Editing a nanobody against a Cyperoideae UBC core domain

The surface this nanobody covers is a patch of beta sheet with exposed hydrophobic side chains, bordered by a helix that presents a tryptophan and a glutamate. It belongs to a UBC core domain-containing protein from Cyperoideae. All structures here are models, and the effects on binding are predicted from them, not measured.

The target sequence: MSAYARRRLKQDFLELEKNPSSRIFGVLRNNDLMIWDVIICGPKDTPWEEGIFQLSLEFSEDYPHAPPIAKFISRMFHPNVFEDGTVCLDILLYNNCWTPAWSSYSLLIAIQSILCDPFIHSAANFEAAKLFDTDRRAYNRRVFEIVELSWNSEDLPFN

The starting nanobody: EVQLVESGGGLVQPGGSLRLSCAASGFSLDSPDIIGWVRRAPGKGEELVARIFVRANLTSYADSVKGRFTISADISKNTAYLQMNSLRVEDTAVYYCAKMVFRPSGGGGLYDYWGQGTLVTVSS

Modelled complex:
């Protein structure tokens, strides 16, 4: 058990709690600093705005020198999210892109921001990337469905 | 002990208005929980008519009530409200205030805690 990892995670969680205007809210799963359950509200003035998306962060003992695994629990349709919910970003996939200067709060802000500004060049979801690039109206219709599903507990552990 | 107590039901003519209240105790509305209003009409199942995520002031409505009903919350009074305008006979039901607890690792279910309900009758 790394005391350094836990000390940094305490700092990062406090940073999240101090910034409720971000519209990102979190709890520790079973009081474990190593796994966070997060609600990311969609960015304002976007098709995602009314969504309340559930995401988990799972940390290793190498934190902050290694990034967490970020996974949406909510059903998603987004170019940078795998079918199983795993967030596909370079800073999470390649160690040379992640640095200890990232906080988990700044990572969550980046994930929230990419909802409306996807990176389609190396997409995790090809159908979503294709619609985003070639038929934005069809893409937005799928996003509106996903926003409604984010409110329904039938498909997700929300209780 | 979590409790939800509804009030404000009654008899009203079509086109009228009512405001329902849901007084919460044992928890704060300023939490990552969702508060909703569910109605049950005679001979019909349950319908979730309105939801609010209080922390972000985000709301969601059933199509049957959009534009007529407004859900809100007053954190200082720890109370949620349902403003029902332009009421119709088909809005007649027992209205329940309900709370969904944020449990990312828990099993599914719509809402963990329910009030006793308040009867709304819309009749000419």
């Amino acid at each position: 058990m790394s005391a350094y990892a836990r000390r940094r995670l305490k700092q990062d969680f406090l940073e999240l709690e101090k910034n409720p205007s971000s519209r990102i809210f979190g709890v520790l799963r079973n009081n474990d600093l190593m796994i966070w359950d997060v609600i990311i509200c969609g960015p304002k003035d976007t098709p995602w705005e009314e969504g309340i998306f559930q995401l988990s962060l799972e940390f290793s003992e190498d934190y902050p020198h290694a990034p967490p695994i970020a996974k949406f629990i909510s059903r998603m349709f987004h170019p940078n999210v795998f079918e199983d919910g795993t967030v596909c970003l370079d800073i999470l996939l390649y160690n040379n892109c992640w640095t200890p200067a990232w906080s988990s709060y700044s990572l969550l802000i980046a994930i929230q921001s990419i909802l409306c500004d996807p990176f389609i060049h190396s997409a995790a979801n090809f159908e979503a990337a294709k619609l985003f690039d070639t038929d934005r109206r069809a893409y937005n219709r799928r996003v509106f469905e996903i926003v409604e599903l984010s409110w329904n507990s039938e498909d997700l552990p929300f209780n | 002990e979590v409790q939800l107590v509804e009030s404000g039901g009654g008899l009203v003519q079509p086109g009228g208005s009512l405001r329902l209240s849901c007084a919460a105790s044992g928890f704060s509305l300023d939490s990552p929980d969702i508060i909703g209003w569910v109605r049950r009409a005679p001979g019909k199942g349950e319908e979730l008519v309105a939801r609010i995520f209080v922390r972000a002031n985000l709301t969601s409505y059933a199509d049957s009530v959009k534009g007529r009903f407004t859900i809100s919350a007053d954190i200082s009074k720890n109370t949620a409200y349902l403003q029902m305008n332009s009421l119709r006979v088909e809005d007649t039901a027992v209205y329940y205030c309900a709370k969904m607890v944020f449990r990312p690792s828990g099993g599914g279910g719509l809402y963990d805690y329910w009030g006793q309900g308040t009867l709304v009758t819309v009749s000419s």

At the outset, binder Phe53 in CDR2 lies across target Phe25, Ile39, Cys41, Ile52 and Trp151, while CDR3 reaches toward target Asp37 and Gln54. Each round edits the incumbent, the best binder so far, and edits carry forward only when the variant replaces it.

Round 1 makes Arg55Tyr and Leu58Asn in CDR2, where the arginine rests on target Phe25 and the leucine on target Cys41, Glu50 and Trp151. In predicted binding, the variant greatly underperforms the incumbent. It has no reliable pose to inspect, but a polar amide plausibly makes a poor substitute for leucine against a tryptophan ring.

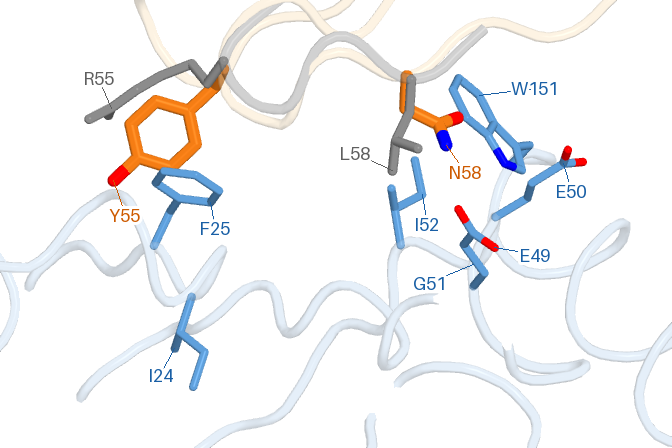
Leu58Asn and Arg55Tyr, overlaid on the earlier pose, with old side chains gray, new ones orange and target residues, including Phe25, Glu50 and Trp151, blue. Here and below, any dashes link polar atoms that lie close in one sampled model; the text counts only contacts that most of the models share.

Round 2 pairs Leu58Tyr, at that same contact, with Asp112Trp in CDR3, where the aspartate has no steady partner. Predicted binding suffers badly. The model cannot place this variant with confidence. Tyrosine may be too large for the leucine's site, although the new tryptophan could equally be responsible.

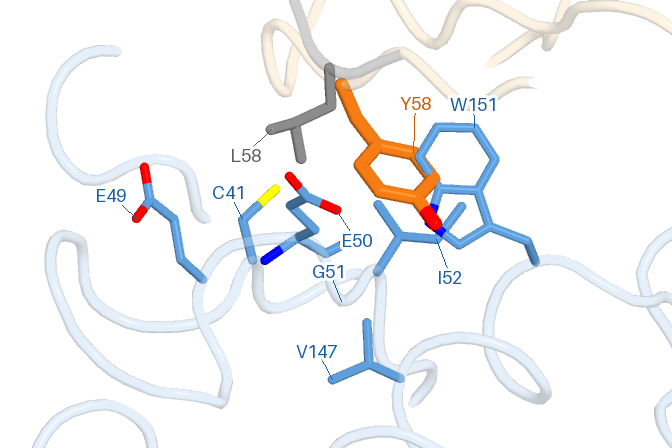
Leu58Tyr, overlaid on the earlier pose, near target Cys41, Glu50 and Trp151.

Round 3 tries Pro32Phe in CDR1, where the proline only grazes target Ile39, along with Asp112Thr at the unengaged aspartate. The modelled grip tightens, and this becomes the incumbent. Phe32 spreads over target Phe25, Gly26, Val27 and Ile39, whereas Thr112 just brushes target Pro157. Covering that hydrophobic patch is the likelier source of the gain, though the edits are not tested separately.

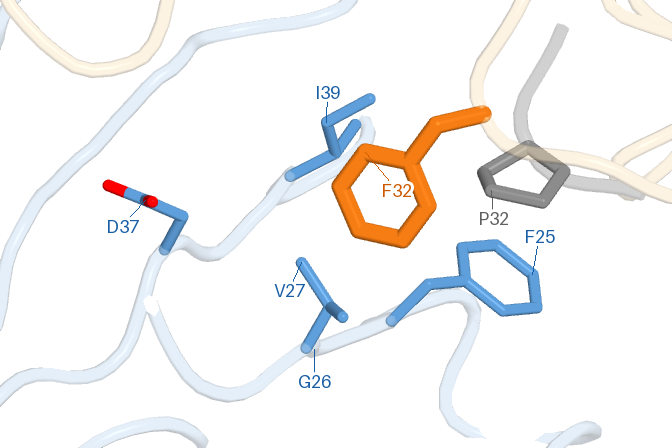
Pro32Phe with target Phe25, Gly26, Val27 and Ile39.

Round 4 brings Phe102Leu and Gly109Glu to CDR3. The phenylalanine sits against target Asp37, Ile39 and Gln54, and the glycine has no stable contact. The complex is expected to form about as readily, so the incumbent stays. Leu102 gives up target Asp37 and Glu109 finds no partner, but new hydrogen bonds from binder Arg103 and Thr112 may compensate.

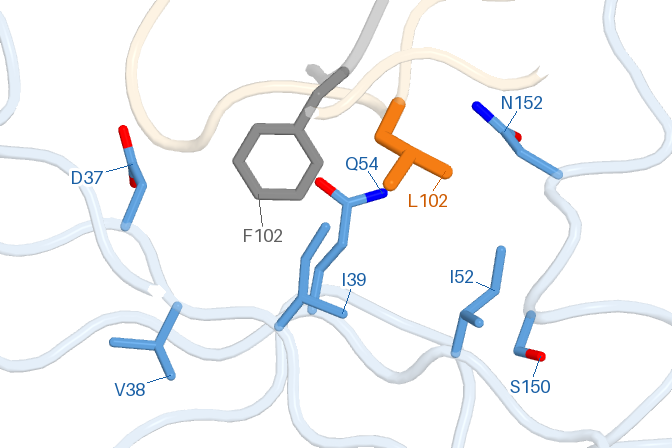
Phe102Leu with target Asp37, Ile39 and Gln54.

Round 5 makes Pro104Leu alone, replacing a CDR3 proline that leans on target Asp37. Predicted binding roughly parallels the incumbent's, and the edit is set aside. Leucine also reaches target Gln54, but binder Arg51 loses a hydrogen bond to the backbone of target Trp151, so gains and losses may cancel.

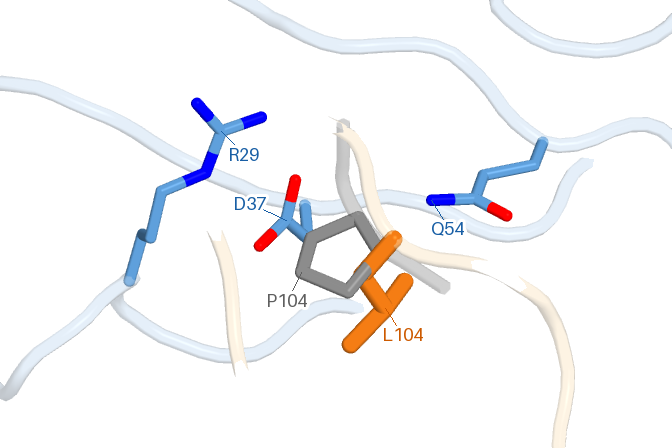
Pro104Leu with target Arg29, Asp37 and Gln54.

Round 6 tests Gly109Gln, at the glycine that lacks a steady contact. Computed binding is essentially unaffected, and glycine stays. The glutamine merely skims target Asp155, which suggests a position facing mostly solvent.

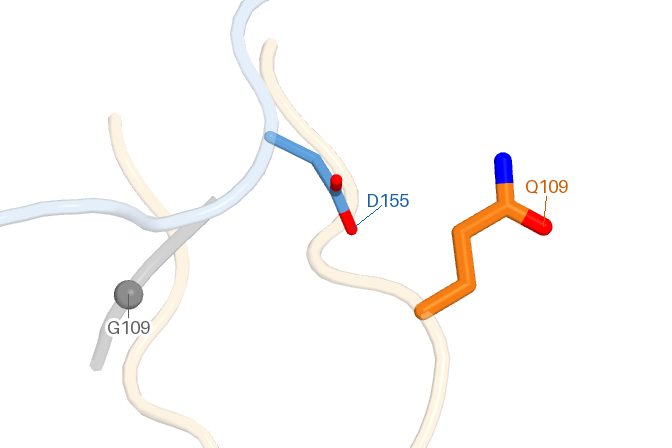
Gly109Gln near target Asp155, with the old binder overlaid on the new pose.

Round 7 combines Phe32Arg, Leu58Arg and Ser105Gln. Phe32 covers the patch around target Val27, Leu58 meets target Cys41 and Trp151, and Ser105 in CDR3 lightly touches target Arg29 and Ile73. The predicted grip loosens sharply. No dependable pose emerges. Putting charges into two hydrophobic contacts is probably costly, since they must shed water, but the blame cannot be divided among the three edits.

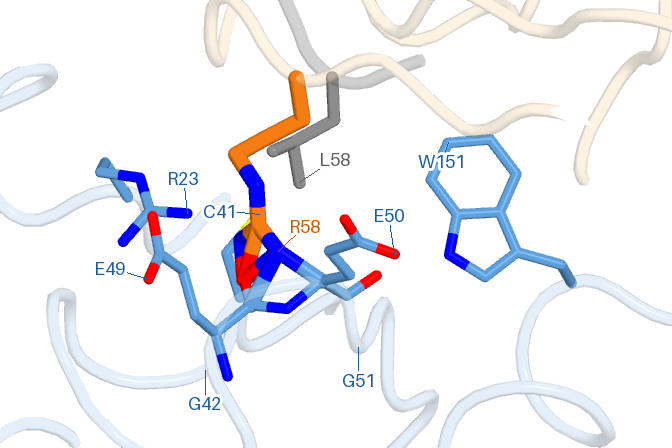
Leu58Arg with target Cys41, Glu49, Glu50 and Trp151.

Round 8 makes Phe32Tyr, Phe53Met and Thr112Val. Both rings lie on target Phe25 and Ile39, with Phe53 extending to target Trp151, while the threonine grazes target Pro157. With these edits the complex is predicted to form far less readily. Its arrangement is uncertain, but removing the central ring while adding a hydroxyl to its neighbour may spoil the hydrophobic core.

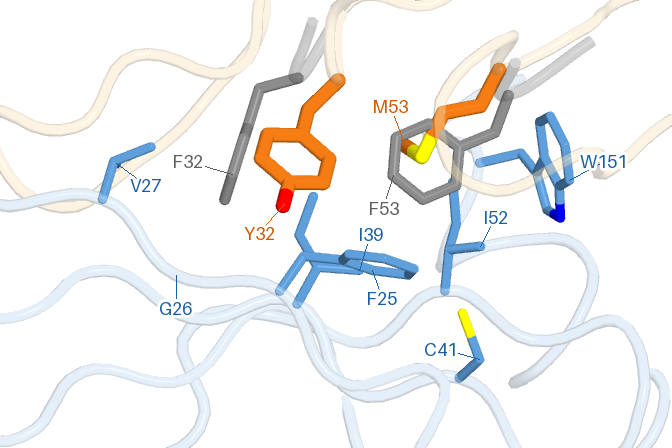
Phe32Tyr and Phe53Met with target Phe25, Ile39 and Trp151.

Round 9 introduces Ala56Gly, Leu58Val and Pro104Leu. The CDR2 alanine contacts target Phe25, the leucine target Cys41 and Trp151, and the proline target Asp37. The variant outperforms the incumbent in predicted binding, and all three edits carry forward. Val58 nestles among target Cys41, Glu50, Ile52 and Trp151, Gly56 sits lightly by target Arg23, Phe25 and Cys41, and Leu104 meets target Gln54. Since Pro104Leu alone made little difference, the smaller CDR2 residues may be letting that loop seat better.

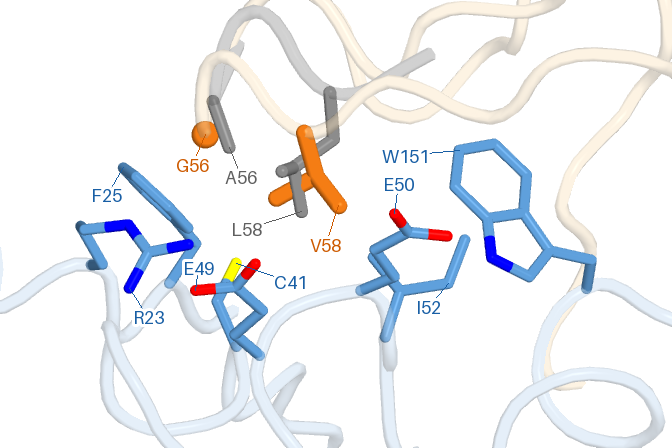
Leu58Val and Ala56Gly with target Phe25, Cys41, Ile52 and Trp151.

Round 10 edits CDR3 with Met100Arg, Ser105Gly and Leu110Pro. The methionine lies against target Leu156, the leucine against target Asp155, and the serine now has no steady partner. Predicted binding improves, giving a new incumbent. Arg100 hydrogen bonds to the backbone of target Trp151, and the Gly105 backbone to target Gln54. Pro110 makes no lasting contact, while Leu104 gains target Val27 and Ile39. Glycine and proline both alter backbone preferences, so the benefit may come from a reshaped loop as well as from the arginine.

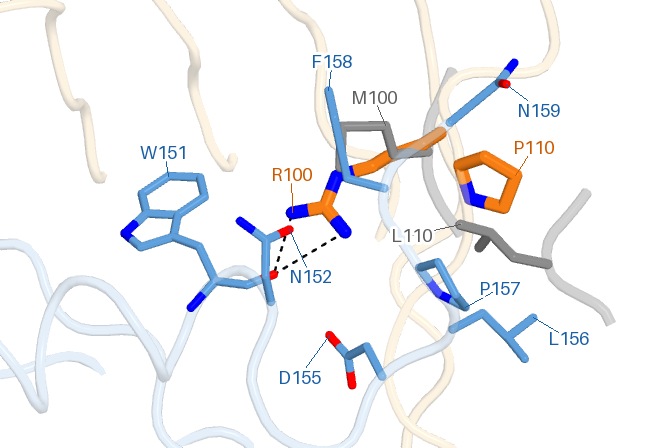
Met100Arg and Leu110Pro with target Trp151, Asn152, Asp155 and Leu156.

Round 11 makes the single edit Gly108His, at a CDR3 glycine that just reaches target Asp155. The modelled grip tightens, and the histidine is kept. His108 hydrogen bonds through its backbone to target Asn152, and the pose shifts, bringing binder Phe32, Ile34 and framework Glu46 against target Gly26, Ile52 and Leu156, respectively, as a few other contacts lapse. The gain belongs to this edit, but may reflect reseating of the binder more than any contact made by the imidazole.

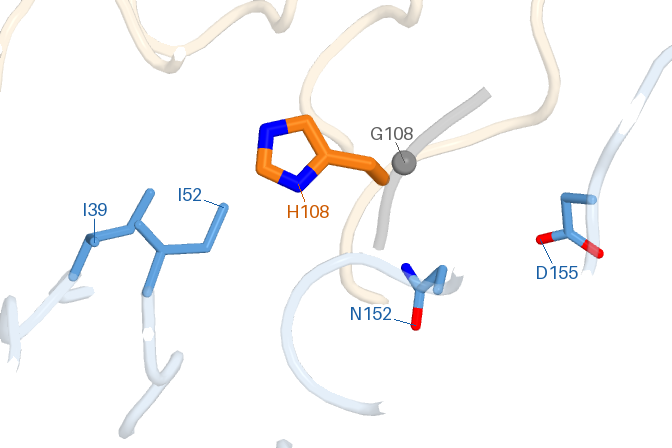
Gly108His with target Ile39, Ile52, Asn152 and Asp155.

Round 12 tries Phe53Tyr and Gly56Asp. The ring occupies the hydrophobic centre of the site, and the glycine skims target Arg23, Phe25 and Cys41. The complex is expected to form much less readily. Without a trustworthy pose the cause is conjecture, but either a buried hydroxyl or a carboxylate crowded against target Phe25 could be expensive.

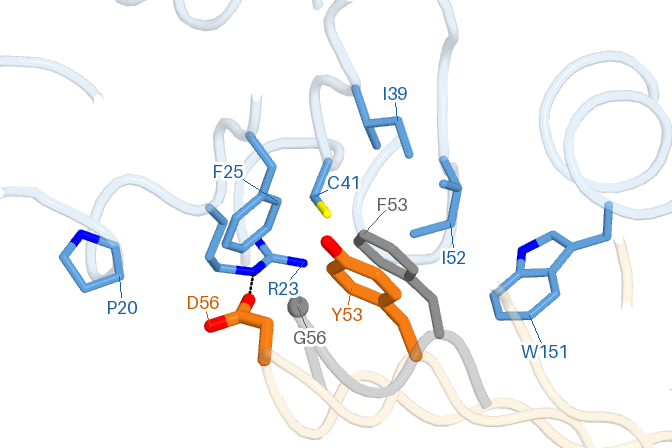
Phe53Tyr and Gly56Asp with target Arg23, Phe25, Cys41 and Trp151.

Round 13 pairs Phe32Tyr with Gly105His. Phe32 covers its usual patch, and the Gly105 backbone now bonds to target Asp37. Predicted binding falls far short of the incumbent's. Tyr32 retains most of the packing and adds a hydrogen bond to the backbone of target Gly26. His105 trades the Asp37 bond for contact with target Arg29, and binder Phe102 loses target Asp37 and Gln54. That points to a disturbed CDR3, without clearing the tyrosine.

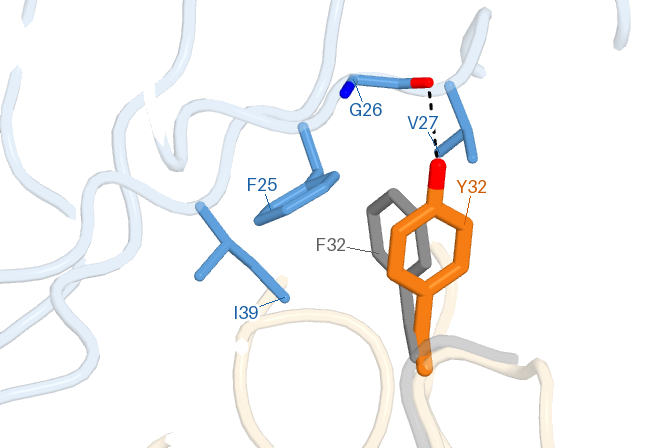
Phe32Tyr with target Phe25, Gly26, Val27 and Ile39.

Round 14 makes Arg51Phe, Thr59Met and Leu104Arg. In CDR2, Arg51 forms a salt bridge with target Glu148 and lies on target Trp151, while Thr59 brushes target Glu50 and Trp151. Leu104 rests on target Arg29 and Asp37. Computed binding suffers heavily. Phe51 still meets the tryptophan, but the salt bridge is gone, and binder Ile34 and Phe53 both leave that ring. Met59 contributes little contact, and Arg104 turns to target Val27 and the Leu28 backbone. Weaker anchoring on the helix is a likely contributor.

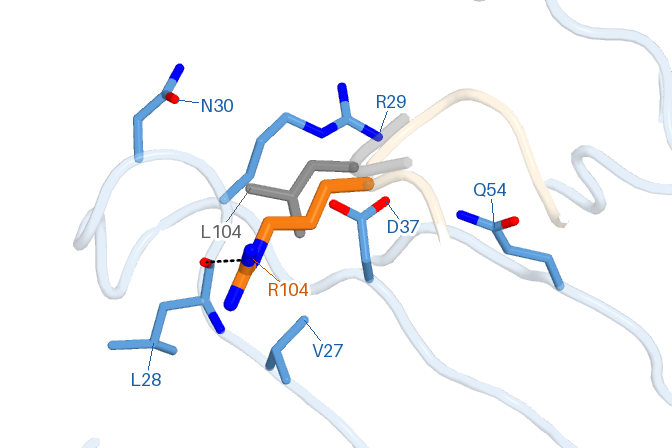
Leu104Arg with target Val27, Leu28, Arg29 and Asp37.

Round 15 introduces Arg103Tyr and Gly105Tyr in CDR3, where the arginine grazes target Gln54 and the glycine bonds to target Asp37. The predicted grip loosens greatly. Tyr103 is as peripheral as the arginine was. Tyr105, like histidine before it, meets target Arg29 and forfeits the backbone bond, and binder Phe102 again loses target Asp37. The repetition suggests that this loop has little room for bulk at 105.

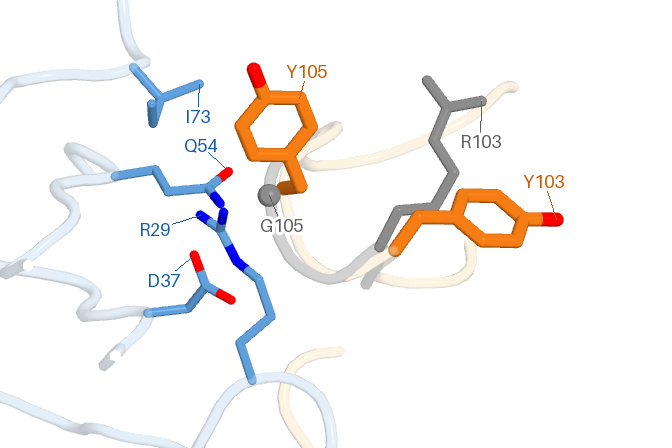
Gly105Tyr and Arg103Tyr with target Arg29, Asp37, Gln54 and Ile73.

Round 16 combines Asn57Gly, at a CDR2 position with no steady contact, and Phe102Leu, whose original ring touches target Asp37, Ile39 and Gln54. The complex is predicted to form less readily. Leu102 contacts target Ile39 and Ile52 instead, and the packing gained elsewhere in round 11 disappears. Either the smaller side chain or a more flexible CDR2 could unsettle the pose.

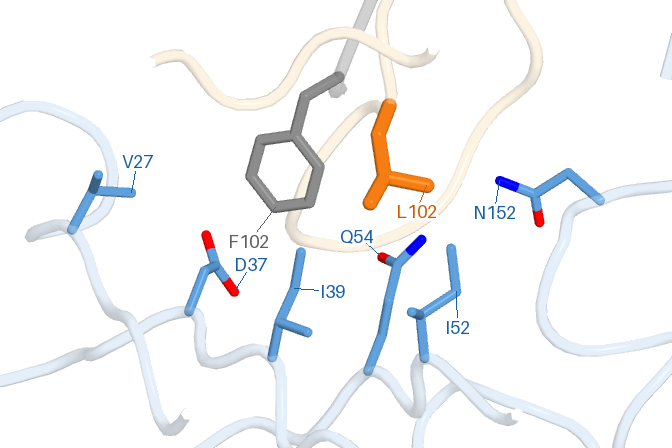
Phe102Leu with target Asp37, Ile39, Ile52 and Gln54.

Round 17 replaces the same ring, Phe102Leu, together with Arg55Gly, which removes a side chain lying on target Phe25. The variant underperforms the incumbent in modelled binding. Gly55 scarcely reaches Phe25, Leu102 holds only target Ile39, and binder Gly107 loses its backbone bond to target Gln54. Leucine was tolerated in round 4, so either the companion edits account for these two losses or the ring matters more in the later design.

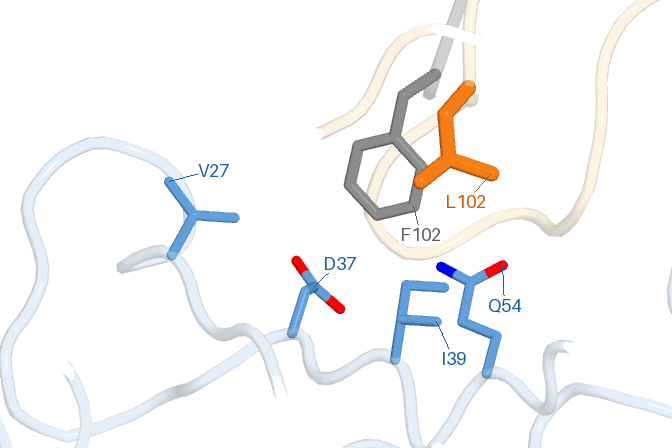
Phe102Leu with target Val27, Asp37, Ile39 and Gln54.

The best design overall is the incumbent from round 11, predicted to bind far better than the start and modelled with a confident interface. It carries Pro32Phe, Ala56Gly, Leu58Val, Met100Arg, Pro104Leu, Ser105Gly, Gly108His, Leu110Pro and Asp112Thr.

Its sequence: EVQLVESGGGLVQPGGSLRLSCAASGFSLDSFDIIGWVRRAPGKGEELVARIFVRGNVTSYADSVKGRFTISADISKNTAYLQMNSLRVEDTAVYYCAKRVFRLGGGHGPYTYWGQGTLVTVSS

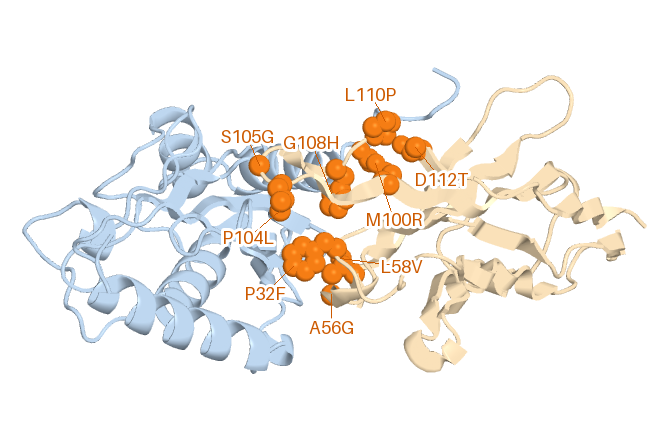
The whole final complex, with the target pale blue, the binder pale orange and side chains that differ from the start as orange spheres.

For this target, the predictions favor a hydrophobic centre: phenylalanines at binder positions 32 and 53 over target Phe25 and Ile39, and a compact aliphatic residue at 58 beside target Cys41 and Trp151. Around it they favor polar anchors, with binder Arg51 paired to target Glu148, Arg100 paired in the final model to target Asp155, and His108 offering its backbone to target Asn152. Binder Phe102 and Leu104 cover the sheet near target Asp37, though the case for those exact side chains is weaker, and positions 56 and 105 appear best kept small.

The predictions disfavor polar or charged replacements at binder positions 32, 53 and 58, bulk at 105, and loss of the Arg51 salt bridge. Each of those warnings rests on edits made in combination, so the ones that recur across rounds deserve the most weight.